# Substitutions in a minibinder against an MxaD family protein

The target, an MxaD family protein from a Cellvibrionales bacterium: MVELTVIRNISASIDTVWAVLDDYGNLSWIPGADNVEVIGEGVGMTRRLHMPGLDSPIDETLTAKDIAAKTFSYTIPKNAVIPFDDYNATVSVTGDGGSATVNWYCSFDQGDVPEADAKSMIEGSYTMMLDALADKLEA

The starting design, a 63-residue minibinder: SKKSHGAAEQAFMVFKAYDRIKDKKKLTKEDEDELREILKGKGFDEEEAEEAIEFLKEILENR

In silico complex, binder last:
């Protein structure tokens, strides 16, 4: 089992950062994640990501959301790109009036993938995505 | 960013390419040349391909 957290400070208000992340079905803040099909609404809704060169989409299902606490959780079923069981992630936004901190936690069973490799793959991906979010909002 | 491929596309390609290198201890020059050609064939420019290759090298190094 792997657990990890990536933390990123962003020079934008909590409300500005949360407004982007709160819109669960909208991944336009991640460059390259533009082809998303939204299935359902509220807790239980799925953002279905289609990527060039991928035969099957990646489904990410919202499992919990607390708007007052500015946090949400989601799952991704095991798939050909992310071959992990029990993938669960939680995103939260904290901070003060001038800046925000995004906390992106996940846990998963890495199966046959070496623990260090699986950790490096997810940490690197989260880091690239949060850098893109900061670039968008600090500009 | 100014890249033709964004963070999500780069992460996807790294994850797919991982299977090609998972049993290696390090990448040889031939490995890097092969990966570079595959990435460029998918439309990545030179800089994007080098960044993806560096990500894969880091995975192996952090073992």
């Amino acid at each position: 089992m792997v657990e990890l957290t990536v933390i990123r400070n962003i020079s934008a208000s909590i409300d500005t950062v949360w407004a982007v992340l709160d819109d669960y079905g909208n991944l336009s803040w991640i460059p390259g994640a533009d082809n998303v099909e939204v299935i359902g609404e509220g807790v239980g809704m799925t953002r279905r990501l289609h990527m060039p060169g991928l035969d099957s989409p990646i489904d990410e299902t919202l499992t919990a959301k607390d708007i007052a606490a500015k946090t949400f959780s989601y799952t991704i079923p095991k798939n050909a790109v992310i071959p992990f069981d029990d993938y669960n992630a939680t995103v939260s936004v904290t901070g003060d009036g001038g800046s925000a901190t995004v906390n992106w936690y996940c846990s998963f069973d890495q199966g046959d993938v070496p623990e260090a490799d699986a950790k490096s793959m997810i940490e690197g991906s989260y880091t690239m995505m949060l850098d893109a979010l900061a670039d968008k909002l600090e500009a | 960013s100014k890249k033709s491929h964004g963070a999500a596309e780069q992460a996807f390609m790294v994850f797919k390419a991982y299977d090609r290198i998972k049993d290696k201890k390090k990448l040889t020059k031939e490995d890097e040349d092969e990966l570079r050609e595959i990435l460029k064939g998918k439309g990545f420019d030179e800089e994007e391909a080098e960044e993806a290759i560096e990500f894969l090298k880091e995975i192996l190094e952090n073992r």

The site comprised a target helix, running through D117, M121, S125 and M128, and the neighboring loops around P31, M51, V81 and V113. It was largely nonpolar, with the acidic D117 at one end. All structures here came from a model, and all effects on binding were predicted from them rather than measured.

The binder's first helix lay across this surface. Its A7 and A8 made backbone hydrogen bonds with target P31, while its F12, F15 and Y18 formed an aromatic ridge reaching from target M51 to D117. Binder F55 and I59, on the third helix, rested against the target helix.

## Round 1: Y18R

Owing to Y18R, the complex was predicted to weaken greatly relative to the starting design, which remained the baseline. The tyrosine had lain against target V113, D117 and M121 and hydrogen-bonded to D117. Arginine could in principle pair with that aspartate, but this variant could not be placed reliably on the target. A positive charge was apparently no replacement for a ring that both covered nonpolar surface and positioned a hydroxyl.

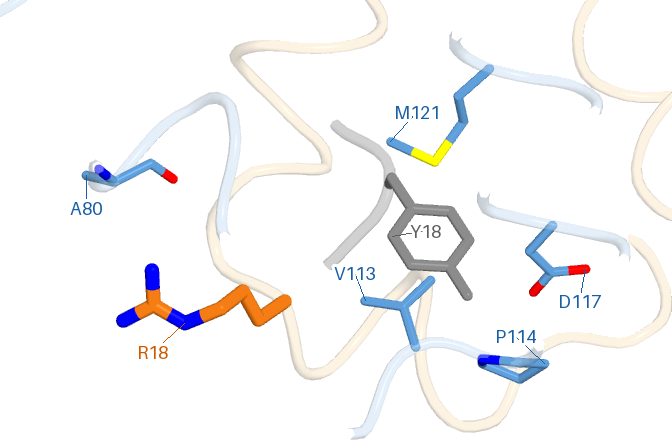
Y18R laid onto the earlier design's pose, with the old side chain in gray, the new one in orange, and target A80, V113, P114, D117 and M121 in blue. Only one of the repeated predictions is pictured each time, with dashes for its possible hydrogen bonds; only those that persist from model to model count as bonds in the text.

## Round 2: R63Y

Per the model, R63Y probably impaired recognition of the target severely, and it was dropped. R63, the binder's last residue, had leaned on target D117 and formed a salt bridge with it. With tyrosine there, no trustworthy binding arrangement emerged. Loss of the charge pair was the likeliest cause, since a neutral ring cannot complement a carboxylate in the same way.

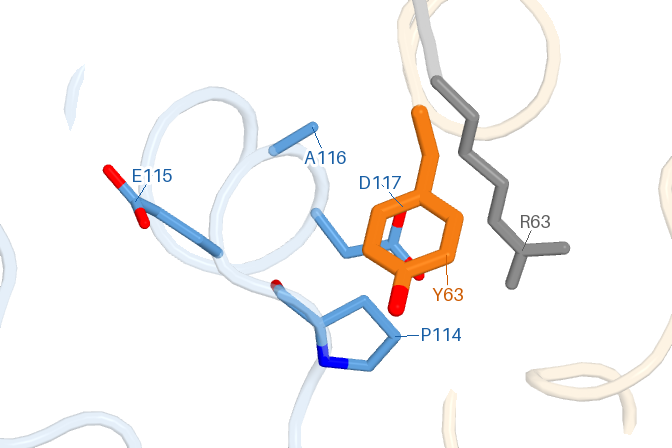
R63Y laid onto the earlier design's pose, beside target P114, E115, A116 and D117.

## Round 3: E9D + F12V

Following E9D + F12V, predicted binding was essentially unaltered, so the baseline stood. Both substitutions shortened side chains on the first helix. Binder E9 had rested on target G32 and M51, whereas aspartate only grazed them and P31. Valine at position 12 kept target M51 and V81 but lost I58, and binder A8 picked up target M51. A smaller hydrophobic residue thus seemed adequate at 12, although the two changes could have offset each other.

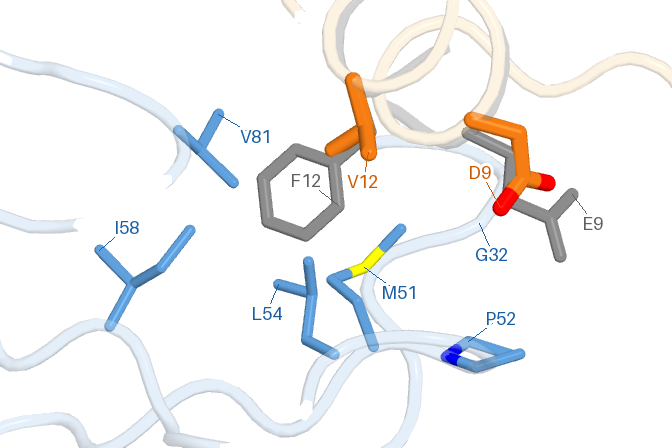
E9D + F12V, with target G32, M51, P52, L54, I58 and V81.

## Round 4: A7V

The A7V variant outperformed the baseline in predicted binding and took its place. Like alanine, valine made the backbone hydrogen bond with target P31 and sat against target M128. Elsewhere, binder F12 lost target I58 and binder F15 lost target I82. These contacts did not explain the gain, though the two extra methyl groups may have filled the space between the target's loop and helix more snugly.

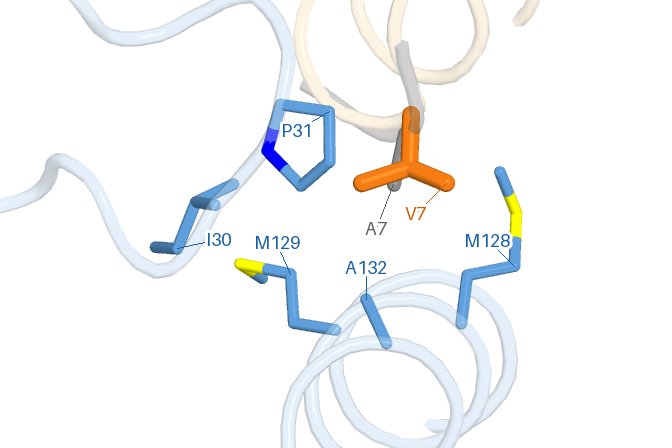
A7V, with target I30, P31, M128, M129 and A132.

## Round 5: A11I

With A11I added, the model indicated that binding would probably improve, and A7V + A11I became the baseline. The alanine, on the first helix, had scarcely reached target S125 and M128. Isoleucine settled against both and also met M129. In addition, binder V7 gained target I30 and binder A8 gained target M51. The larger hydrophobic side chain presumably filled a gap and helped seat this end of the helix.

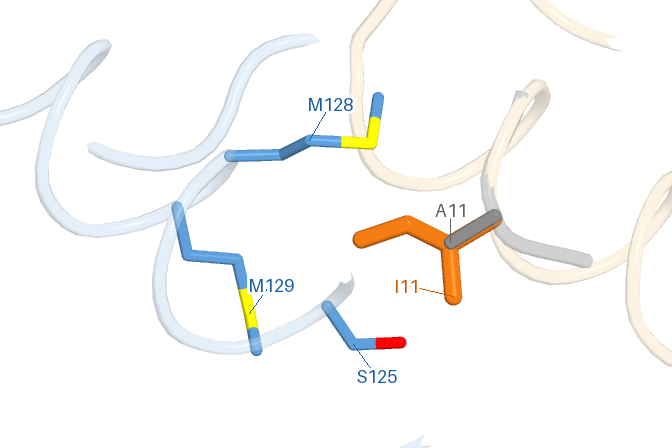
A11I, facing target S125, M128 and M129.

## Round 6: E9G

With E9G, the modelled complex stayed about as strong as before, and the substitution was not kept. Glutamate had lain against target G32 and M51, while glycine retained only a glancing contact with M51. An acidic side chain has little to gain from such neighbors, which may be why removing it cost so little.

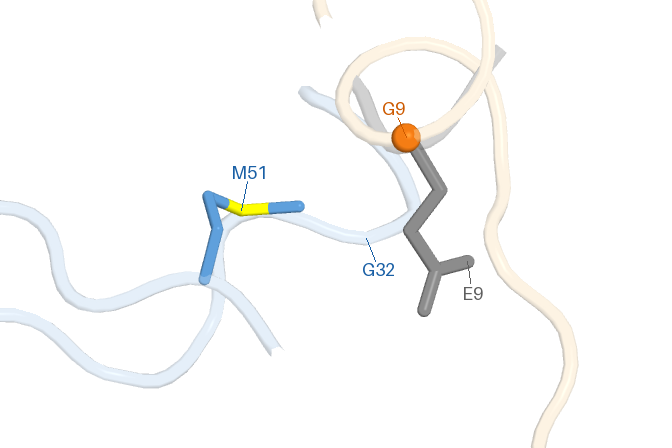
E9G, beside target G32 and M51.

## Round 7: K16V

According to the model, K16V probably impaired recognition, so lysine stayed. Binder K16 had hydrogen-bonded to the backbone of target G53 in the starting design, but in this baseline it only brushed that residue. Valine made no persistent contact. So faint an interaction hardly explained the decline, and valine's lower helix propensity or the loss of a surface charge may have contributed.

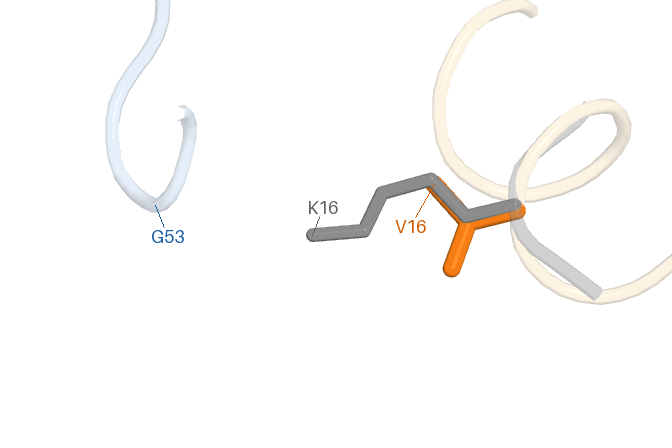
K16V, near target G53.

## Round 8: I11L

After I11L, computed binding was about the same, and isoleucine was retained. Leucine still lay against target S125 and M128 but gave up M129. That last contact therefore looked dispensable, and hydrophobic bulk at binder position 11 seemed to matter more than where the side chain branched.

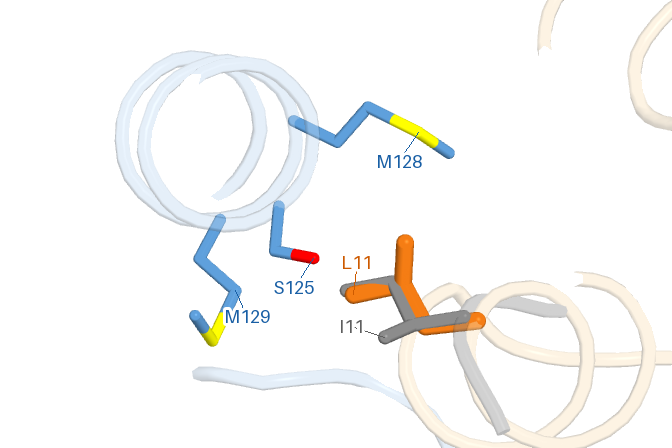
I11L, facing target S125, M128 and M129.

## Round 9: G6R

The G6R variant's predicted binding paralleled that of the baseline, which was kept. Binder G6, in the loop just ahead of the first helix, had skimmed target P31 and G32. Arginine skimmed only P31, while binder K3 gained a contact with target D135. At the rim of the interface, the long side chain probably had room in solvent without finding a useful partner.

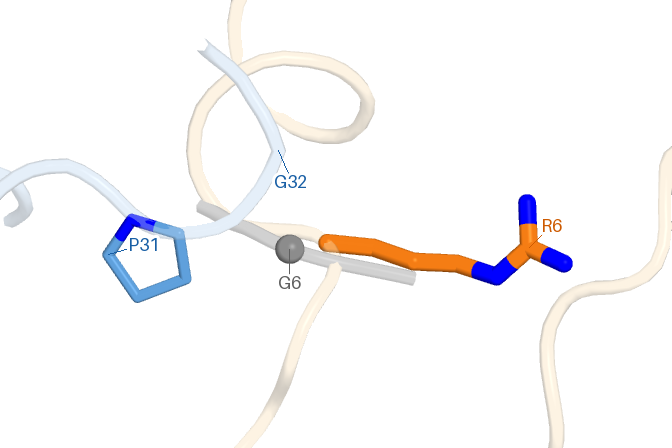
G6R, near target P31 and G32.

## Round 10: I11T

With I11T in place, binding was expected to be compromised, and the variant was set aside. Threonine held on to target S125 but lost M128 and M129. The contacts of binder V7 with target I30 and of binder A8 with target M51 also disappeared. Threonine is β-branched like isoleucine, but smaller and polar. Taken with alanine and leucine, it suggested that this position needed a nonpolar side chain long enough to bear on target M128.

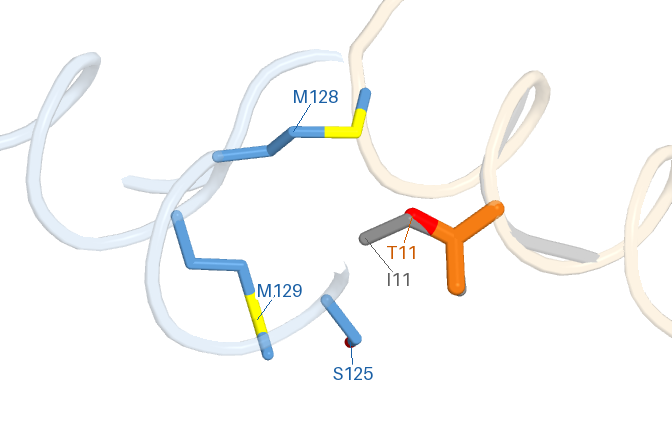
I11T, facing target S125, M128 and M129.

## Round 11: A8S + Y18W

Owing to A8S + Y18W, the predicted complex weakened sharply, and neither substitution was kept. Binder A8 had hydrogen-bonded through its backbone to target P31 and nestled against G32, A33 and M51. Binder Y18 had covered target V113 and M121 while bonding to D117. The variant had no dependable placement, so its contacts could not be read. With both ends of the interface altered, this round alone could not apportion the loss.

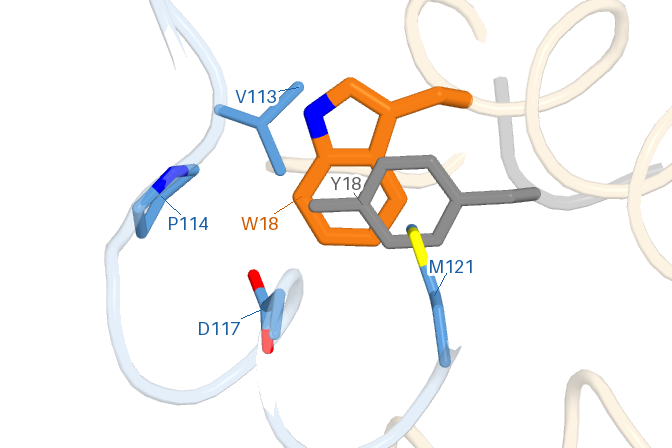
Y18W, with target V113, P114, D117 and M121.

## Round 12: Y18W

Per the model, Y18W alone probably impaired recognition severely, so tyrosine stayed. Tryptophan still lay against target V113, D117 and M121, but the hydrogen bond to D117 was gone. Aromatic packing was apparently insufficient without the tyrosine hydroxyl, although the larger ring may also have fitted less well. This substitution was enough to account for the previous round, leaving the effect of A8S unknown.

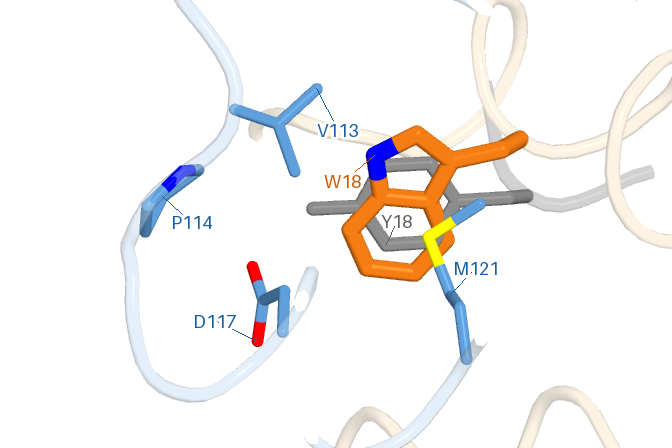
Y18W as a single substitution, with target V113, P114, D117 and M121.

## Round 13: F15V

Following F15V, predicted binding was greatly reduced, and the baseline held. The phenylalanine had sat among target V81, M121 and I122, bridging loop and helix. Valine met target P83 instead, and the binder shifted. Its V14 moved onto target M121, its V7 lost packing against target P31 and M128, and its A8 lost the backbone hydrogen bond to target P31. The ring therefore seemed to be an anchor that held the whole first helix in register.

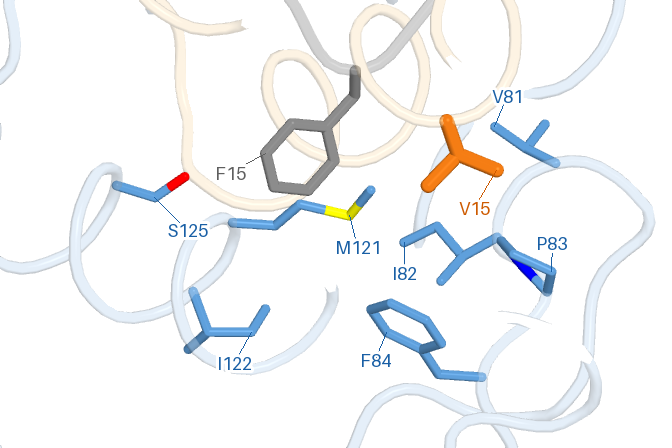
F15V, with target V81, I82, P83, F84, M121, I122 and S125.

## Round 14: E9G + A17L

The E9G + A17L variant outperformed the baseline in modelled binding, and both substitutions were carried forward. Glycine again traded glutamate's packing on target G32 and M51 for a light touch on M51. Neither alanine nor leucine at 17, on the first helix, had a lasting target contact. Binder F55 gained target S125, while binder R63 lost its packing against target D117.

Because E9G alone had been neutral on the same baseline, the gain pointed to A17L, by itself or together with the glycine. The contacts offered no clear reason, though leucine might have adjusted the packing within the binder.

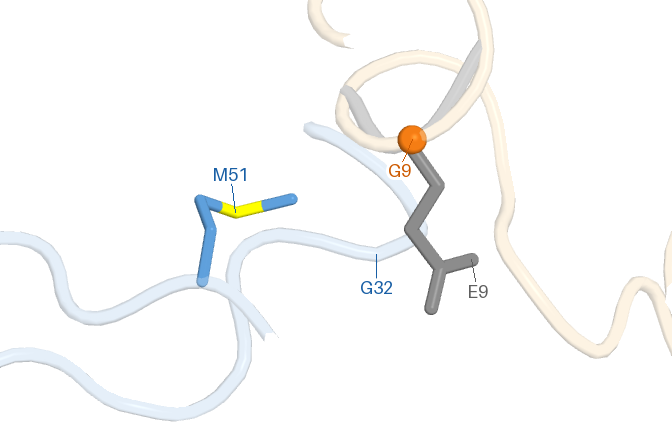
E9G, beside target G32 and M51.

## Round 15: S4K + D33E

With S4K + D33E, the prediction was that binding would be essentially untouched, and the pair was not adopted. Binder position 4 lay in the N-terminal loop and position 33 on the second helix. Neither engaged the target consistently before or after, which probably explained the lack of effect.

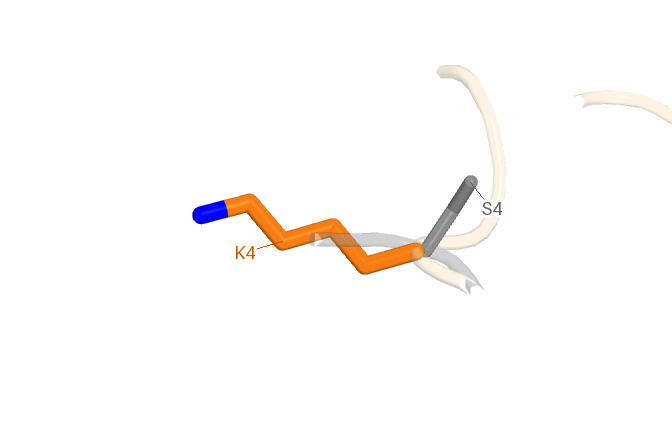
S4K, with no target residue close enough to be drawn.

## Round 16: G9A + I59N

Owing to G9A + I59N, the complex was computed to weaken greatly, and the baseline was retained. Alanine at 9 just reached target M51, as glycine had. On the third helix, I59 had pressed against target D117, S120 and M121, whereas asparagine only grazed D117 and S120. Binder F55 also lost target S125. Replacing the hydrophobic cover over target M121 with a polar amide was the more plausible cause, but neither substitution was tried alone.

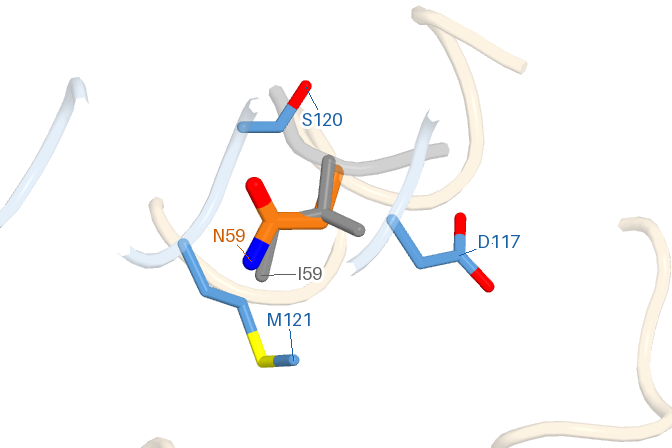
I59N, with target D117, S120 and M121.

## Round 17: A8L

In the model, A8L probably left recognition intact, and alanine stayed. Leucine preserved the backbone hydrogen bond with target P31 and the packing against G32, A33 and M51, and it also reached L49. Binder F12 regained target I58. There was evidently room for a larger side chain, but the added contacts brought no clear predicted benefit.

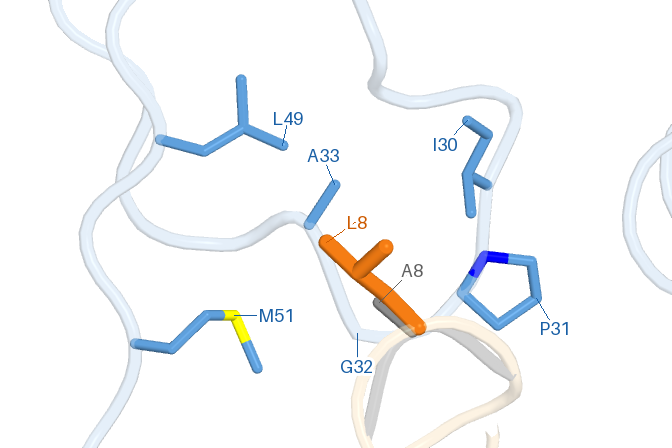
A8L, with target I30, P31, G32, A33, L49 and M51.

## The final design

The best design carried A7V + E9G + A11I + A17L. It was predicted to bind far better than the starting design, and its interface was modelled with confidence.

Its sequence: SKKSHGVAGQIFMVFKLYDRIKDKKKLTKEDEDELREILKGKGFDEEEAEEAIEFLKEILENR

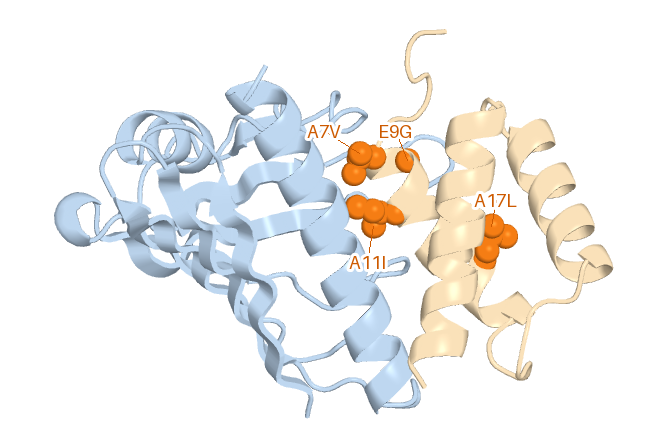
The whole final complex, with the target in pale blue, the binder in pale orange, and the side chains that differ from the start as orange spheres.

## What this target wanted from a binder

The predictions favored a hydrophobic helical face held by polar interactions at both ends. At one end, the backbone of binder positions 7 and 8 bonded to target P31, with valine preferred over alanine at 7 and either alanine or leucine accepted at 8. In the middle, the model favored isoleucine or leucine at binder position 11, against target S125 and M128, and phenylalanine at 15, among target V81, I82, M121 and I122. Binder F12 met target L54 and V81 in the final design, and its position appeared more tolerant of a smaller nonpolar residue. At the other end, target D117 was best served by a hydrogen bond from binder Y18 and a salt bridge from binder R63, while binder F55 and I59 covered the target helix around M121.

Binder positions 4, 6, 9 and 33 seemed permissive, and leucine at 17, tried only alongside glycine at 9, was favored despite having no steady contact. The predictions argued against a small or polar residue at 11, valine at 15 or 16, arginine or tryptophan at 18, tyrosine at 63, and probably a polar residue at 59.